# Side-chain recognition between a minibinder and a 2Fe-2S ferredoxin

The target is a 2Fe-2S ferredoxin: MAAETIKVIFIEDGTEKEIEALVGLSILEIAHENDIDLEGACEGSLACATCHVVLEEKTYNSLEEPEEAEEDMLDLAFGLTHTSRLGCQIILTKELDGMRILLPSATRNINL

The starting minibinder: SLRRQMAMLAFYYREFAPFSQRTLERMIRELKAMLRRVGYDHRPLNNMIIVAERLLRRIRRAQ

In silico complex, binder last:
Amino acid sequence: MAAETIKVIFIEDGTEKEIEALVGLSILEIAHENDIDLEGACEGSLACATCHVVLEEKTYNSLEEPEEAEEDMLDLAFGLTHTSRLGCQIILTKELDGMRILLPSATRNINL
Amino acid sequence: SLRRQMAMLAFYYREFAPFSQRTLERMIRELKAMLRRVGYDHRPLNNMIIVAERLLRRIRRAQ
């Protein structure tokens, strides 16, 4: 039985990385499986904002609205936008084929 | 900075709190149109949209 996959494009620092991604996994899970630099320190427990991603407006509007707990955690994310989501909360479906996912720049300054 | 971002969100939460659902819906449409026209990451417009959408969702959840 063949697993169903879709195309997902991660954008990090202007570099596009196209991934074949299994339907049913979260954005965080596919990032980890494909060595995409998305931290996810709390492993999807909504206890951190380190899986913060930025989506295109059409994609953002097509998803179920974030729950209040996700919104509260996003308020702590560096580089927050109105199309920001936590990658652990987005489960891939066939309808998301070709989605583009922008990784915000690393938020930790090297204090010099 | 994150501190400035959080302060701006708090400011807009206070300023937008009295707005009705209909007002928030209209504001969000207008703010998004403005953001598209400027063509860059305009922080005040982004912050206003973030807060307005969250307040709107809170109103809808309470119904």
């Amino acid at each position: 039985m063949a697993a169903e996959t879709i195309k997902v494009i991660f954008i990090e620092d202007g570099t596009e990385k196209e991934i074949e991604a299994l339907v049913g996994l979260s954005i965080l899970e596919i990032a980890h499986e494909n060595d995409i630099d998305l931290e996810g320190a709390c492993e999807g427990s909504l206890a951190c904002a380190t899986c913060h991603v930025v989506l295109e407006e059409k994609t953002y509007n097509s998803l179920e609205e974030p729950e209040e707990a996700e919104e509260d955690m996003l308020d702590l994310a560096f580089g927050l936008t109105h199309t920001s989501r936590l990658g652990c909360q987005i489960i891939l479906t066939k309808e998301l084929d070709g989605m583009r996912i922008l990784l915000p720049s690393a938020t930790r300054n090297i204090n010099l | 900075s994150l501190r400035r971002q959080m302060a701006m969100l708090a400011f807009y939460y206070r300023e937008f709190a009295p707005f009705s659902q209909r007002t928030l819906e209209r504001m969000i449409r207008e703010l998004k149109a403005m953001l598209r026209r400027v063509g860059y990451d305009h922080r005040p417009l982004n912050n206003m949209i973030i807060v307005a959408e969250r307040l709107l969702r809170r109103i809808r959840r309470a119904q």

Every structure and every effect on binding described here is a computational prediction, not a measurement.

## Helix 3 and the target's E65–H82 stretch

The first mutant carries R58K, and predicted binding stays put. On binder helix 3, R58 only grazes target E68 and D72, whereas lysine forms a salt bridge with E68. The new pairing brings no evident benefit, and the starting design remains the reference, the best design so far.

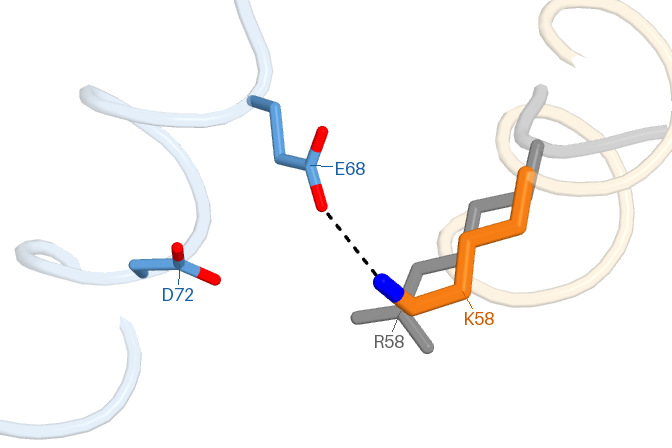
R58K near target E68 and D72, with the old side chain gray, the new one orange and target residues blue. Only one of the repeated predictions is pictured each time, with dashes for its possible hydrogen bonds; the discussion ignores those that don't recur across predictions.

When R54K/R57Y is modeled, the complex is destabilized. In the reference, binder R54 hydrogen-bonds to the backbone of target E71 and pairs with D75, while binder R57 lies against target E65 and P66 and pairs with E71. The mutant cannot be placed reliably. Shortening one cation and removing another may loosen the hold on this acidic stretch.

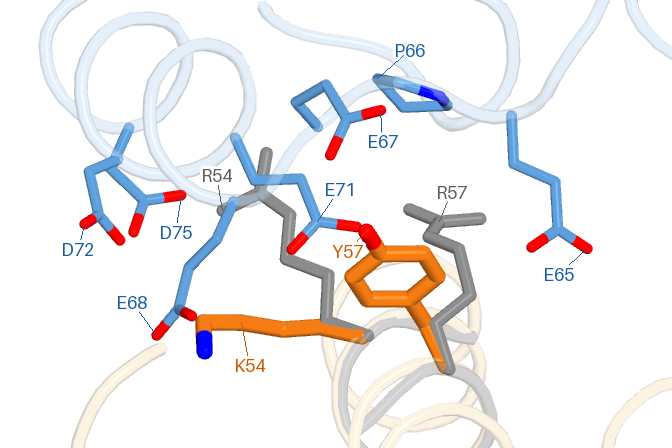
R54K/R57Y laid onto the reference pose, beside target E65, P66, E71 and D75.

I50L is predicted to weaken binding. Binder I50 rests against target loop residues L80, T81 and H82, and with leucine no dependable binding mode emerges. The two side chains match in size and are both nonpolar, which suggests that shape matters here.

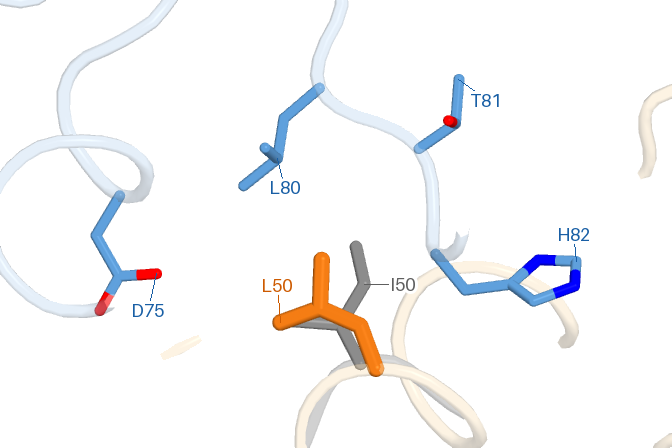
I50L beside target D75, L80, T81 and H82.

## Helices 1 and 3 around target D75 and L76

Introduced into the binder, M6R/V51T leaves the expected affinity about the same. On helix 1, M6 leans on target L76, while arginine merely brushes D75 and L76. Binder position 51, on helix 3, makes no lasting contact as either residue. The methionine contact seems dispensable, but neither swap is kept.

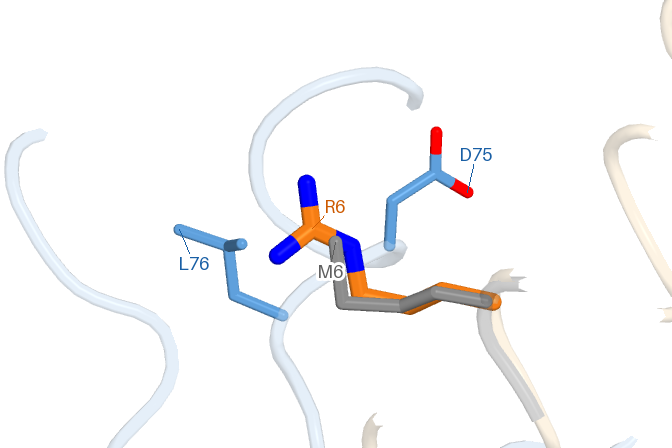
M6R beside target D75 and L76.

With L2R/I50R, predicted binding goes up, and this mutant becomes the reference. On helix 1, R2 gives up most of the contact that leucine makes with target L76. Binder R50 still lies along target L80 and H82, and adds salt bridges to E71 and D75 and a hydrogen bond to the E71 backbone. Arginine plausibly suits this site because its hydrocarbon stem can cover the loop while its charged tip reaches the acids, although this mutant cannot separate the two swaps.

Elsewhere, binder Q5 gains hydrogen bonds to the backbone of target D75 and A77, and binder Y13 settles against D75. Binder R36 loses its salt bridge to target E57, and binder R43 and R54 lose their bonds to the target backbone at L80 and E71, respectively.

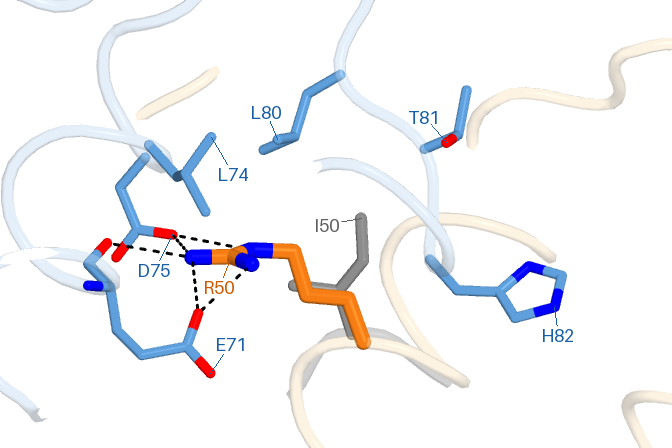
I50R among target E71, D75, L80, T81 and H82.

When R54Y/R61W is modeled, the complex is strongly destabilized. In the reference, binder R54 pairs with target E68, D72 and D75, and binder R61 pairs with target E65 and bonds to the P66 backbone. The mutant's placement is uncertain. Neutral aromatic rings cannot replace salt bridges, a likely reason for the loss.

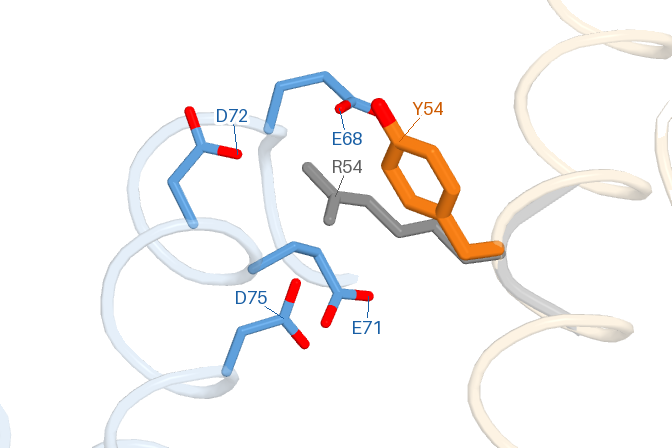
R54Y superposed on the reference pose, with target E68, E71, D72 and D75.

## Target H82, E57 and the neighboring acids

N46T greatly weakens computed binding. On helix 3, N46 touches target T81 and hydrogen-bonds to both the backbone and the side chain of H82. Threonine yields no trustworthy pose, perhaps because its short, branched side chain lacks the reach and bonding pattern of an amide.

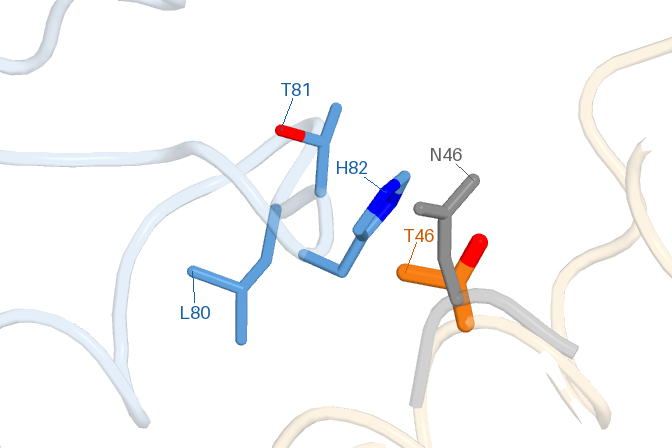
N46T next to target L80, T81 and H82.

Introduced into helix 2, K32L gives a predicted affinity that is severely compromised. Binder K32 lies against target E57 and forms a salt bridge with it, whereas the mutant has no well-defined position on the target. Leucine offers a carboxylate no partner, so this charge pair appears to be an important anchor.

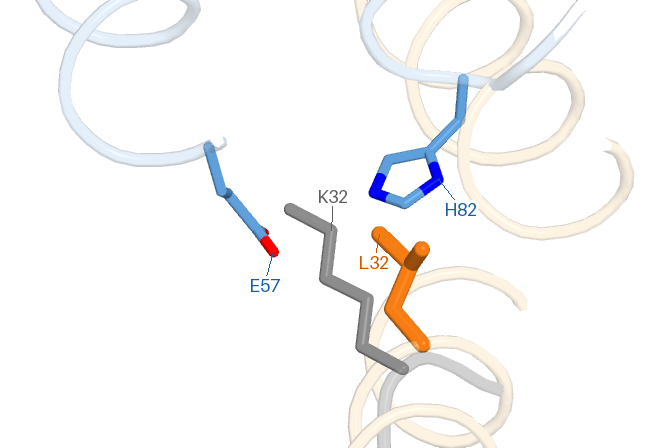
K32L laid onto the reference pose, near target E57 and H82.

With I49H/R61N, predicted binding goes down sharply. Binder I49 sits against target H82, and binder R61 engages target E65 and P66. The mutant's own contacts cannot be read with confidence. Poorer nonpolar packing, the missing charge or both could be responsible.

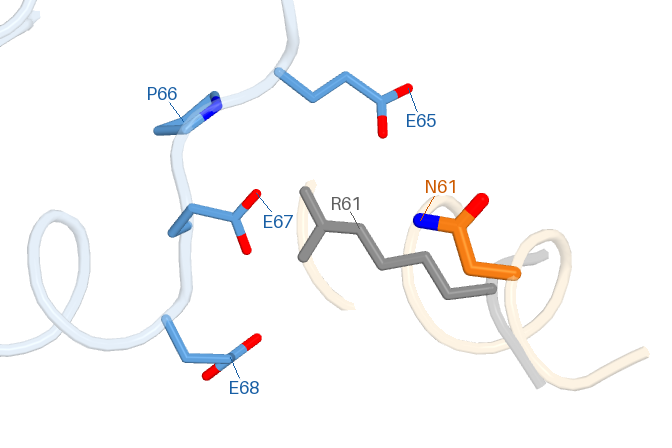
R61N overlaid on the reference pose, alongside target E65, P66, E67 and E68.

When L9R/E53K is modeled, the complex is greatly destabilized. On helix 1, L9 rests on target D75, while E53 on helix 3 only skims target Y60 and H82. No reliable pose emerges to show which swap does the harm. Adding positive charge is evidently not enough, even against so acidic a surface.

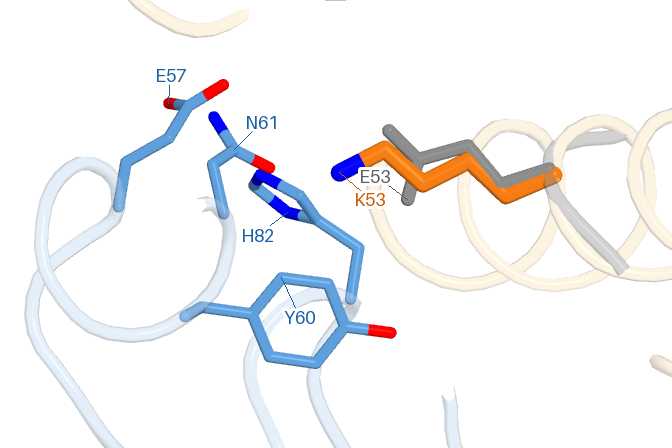
E53K superposed on the reference pose, with target E57, Y60, N61 and H82.

L9H/R50N is expected to weaken binding severely. It replaces both the leucine that meets target D75 and the arginine that spans target E71, D75, L80 and H82, and the binding mode becomes uncertain. Asparagine is neutral and probably too short for that span, though the histidine may share the blame.

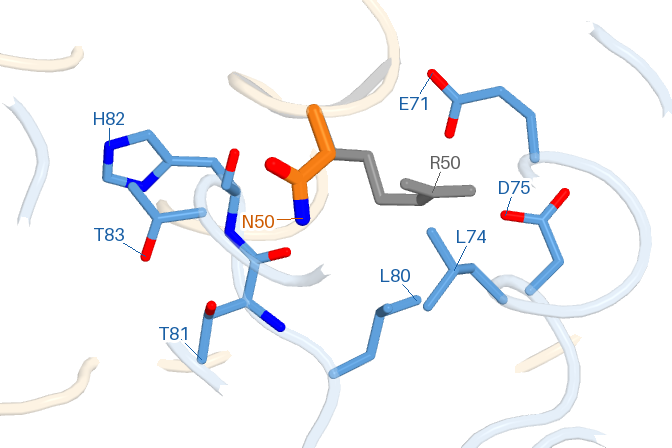
R50N laid onto the reference pose, among target E71, D75, L80 and H82.

Introduced together, Y13K/I49T lowers the predicted affinity. On helix 1, Y13 both covers target D75 and hydrogen-bonds to it, and lysine substitutes a salt bridge. Binder T49 touches target H82, as isoleucine does. Binder L35, Y40 and R50 gain contact with target H82, L102 and T81, respectively, but binder Q5 loses its bonds to the target backbone. The new contacts may fail to make up for a less well seated helix 1. The reference still carries only L2R/I50R.

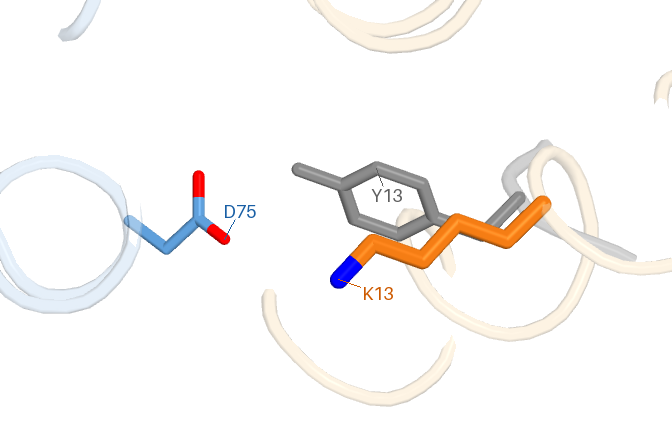
Y13K facing target D75.

## The rim of the target's L80–H82 loop

With E53Q, predicted binding goes up, and the swap joins the reference. Where glutamate hardly reaches target Y60 and H82, glutamine hydrogen-bonds to the H82 backbone. The side chains are similar in size, so the gain probably comes from the amide's ability to donate a hydrogen bond, from removing a negative charge near an acidic surface, or from both.

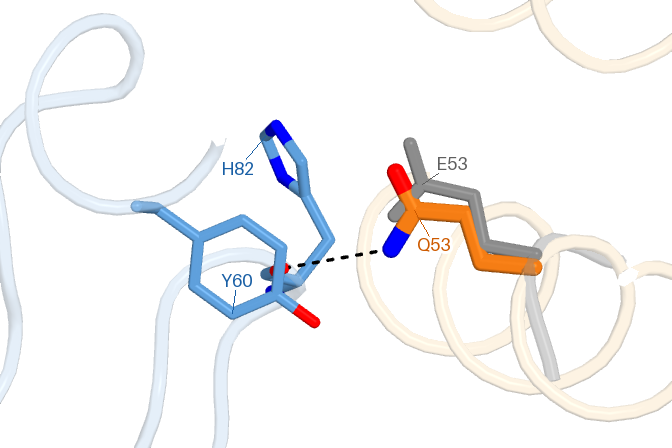
E53Q beside target Y60 and H82.

When R2L/N47L is modeled, the complex is greatly stabilized, and both swaps are carried forward. Restoring binder L2 recovers the packing against target L76. On helix 3, L47 settles onto target L80, which asparagine only grazes. Binder L9 also reaches L80, and binder Q5 bonds to its backbone. Meanwhile binder M6 loses contact with target D75, and binder R54 loses its bond to the backbone of target E68. Better burial of the target's leucines is a reasonable explanation, but neither swap can be credited alone.

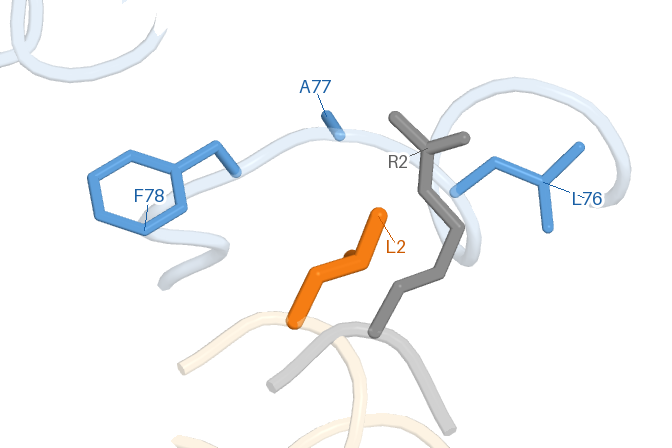
R2L near target L76, A77 and F78.

## The arginines facing target E71

R50I greatly weakens predicted binding and is not kept. Isoleucine lies against target L80, T81 and H82, as in the starting design, but the arginine's polar links to E71 and D75 disappear. Binder Q5 loses its bond to the backbone of target L80, binder L9 loses contact with L80, and binder Y13 no longer bonds to target D75. Binder R54 does regain its bond to the backbone of target E71. This single swap isolates the value of R50 and suggests that it also helps to seat helix 1.

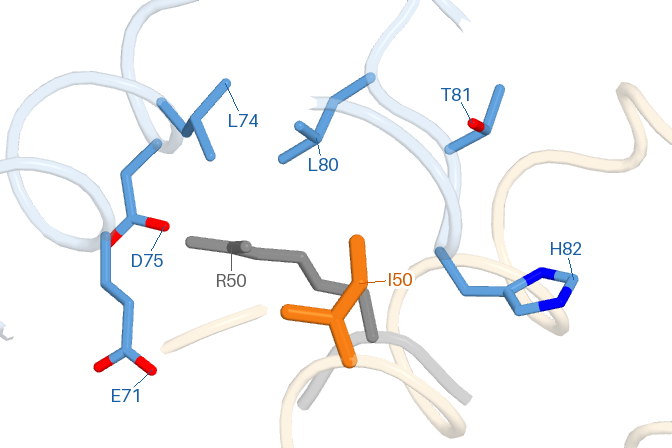
R50I among target E71, D75, L80, T81 and H82.

Introduced into the binder, R57L gives a much lower computed affinity, so the reference stands. Binder R57 hydrogen-bonds to target Y60, lies across E65 and P66, and pairs with E71. Leucine keeps only the contact with E65, and binder R58 stops packing against target E68. As at position 50, a nonpolar side chain seems able to do only part of the arginine's job.

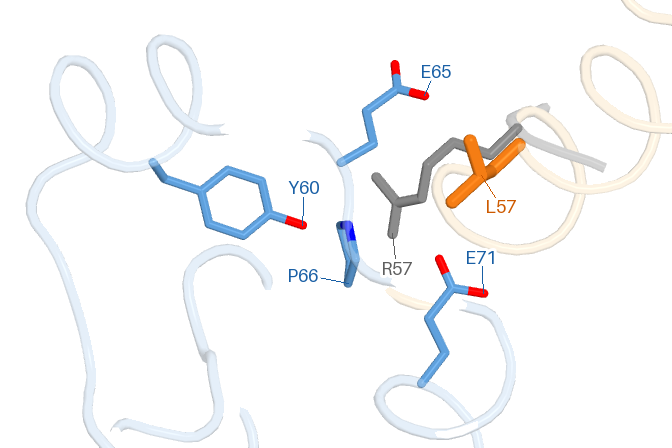
R57L beside target Y60, E65, P66 and E71.

## The interface as a whole

The best design overall differs from the start by N47L/I50R/E53Q. It is predicted to bind far better, through a confidently modeled interface.

Its sequence: SLRRQMAMLAFYYREFAPFSQRTLERMIRELKAMLRRVGYDHRPLNLMIRVAQRLLRRIRRAQ

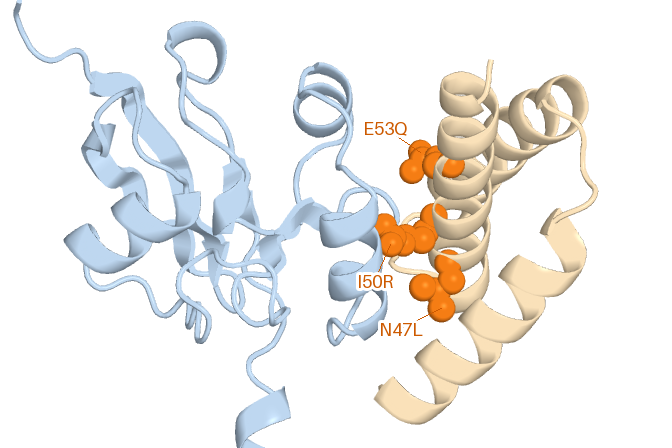
The final complex, with the target pale blue, the binder pale orange and the side chains changed by N47L/I50R/E53Q as orange spheres.

The predictions favor long cations placed precisely along binder helix 3. R50 and R57 have the clearest support, each combining packing with a salt bridge to target E71. Binder R54, facing target E68, D72 and D75, and binder R61, at the backbone of target P66, also look worth keeping, though their evidence comes from paired swaps. Position 58 accepts lysine or arginine. On helix 2, K32 is favored opposite target E57.

At target H82, the models prefer amides at binder positions 46 and 53, with I49 packed alongside. Target L76 and L80 are met by binder leucines at positions 2, 9 and 47, while binder Q5 and Y13 tie helix 1 to the region around target D75. The individual contributions of these leucines, I49, Q5 and Y13 are not isolated.

The predictions argue against replacing the anchoring cations with nonpolar or aromatic residues, putting threonine at position 46 or leaving an acid at position 53. Nor do they reward positive charge for its own sake. They favor cations that reach particular carboxylates, amides against the target's loop backbone and leucines over its leucines.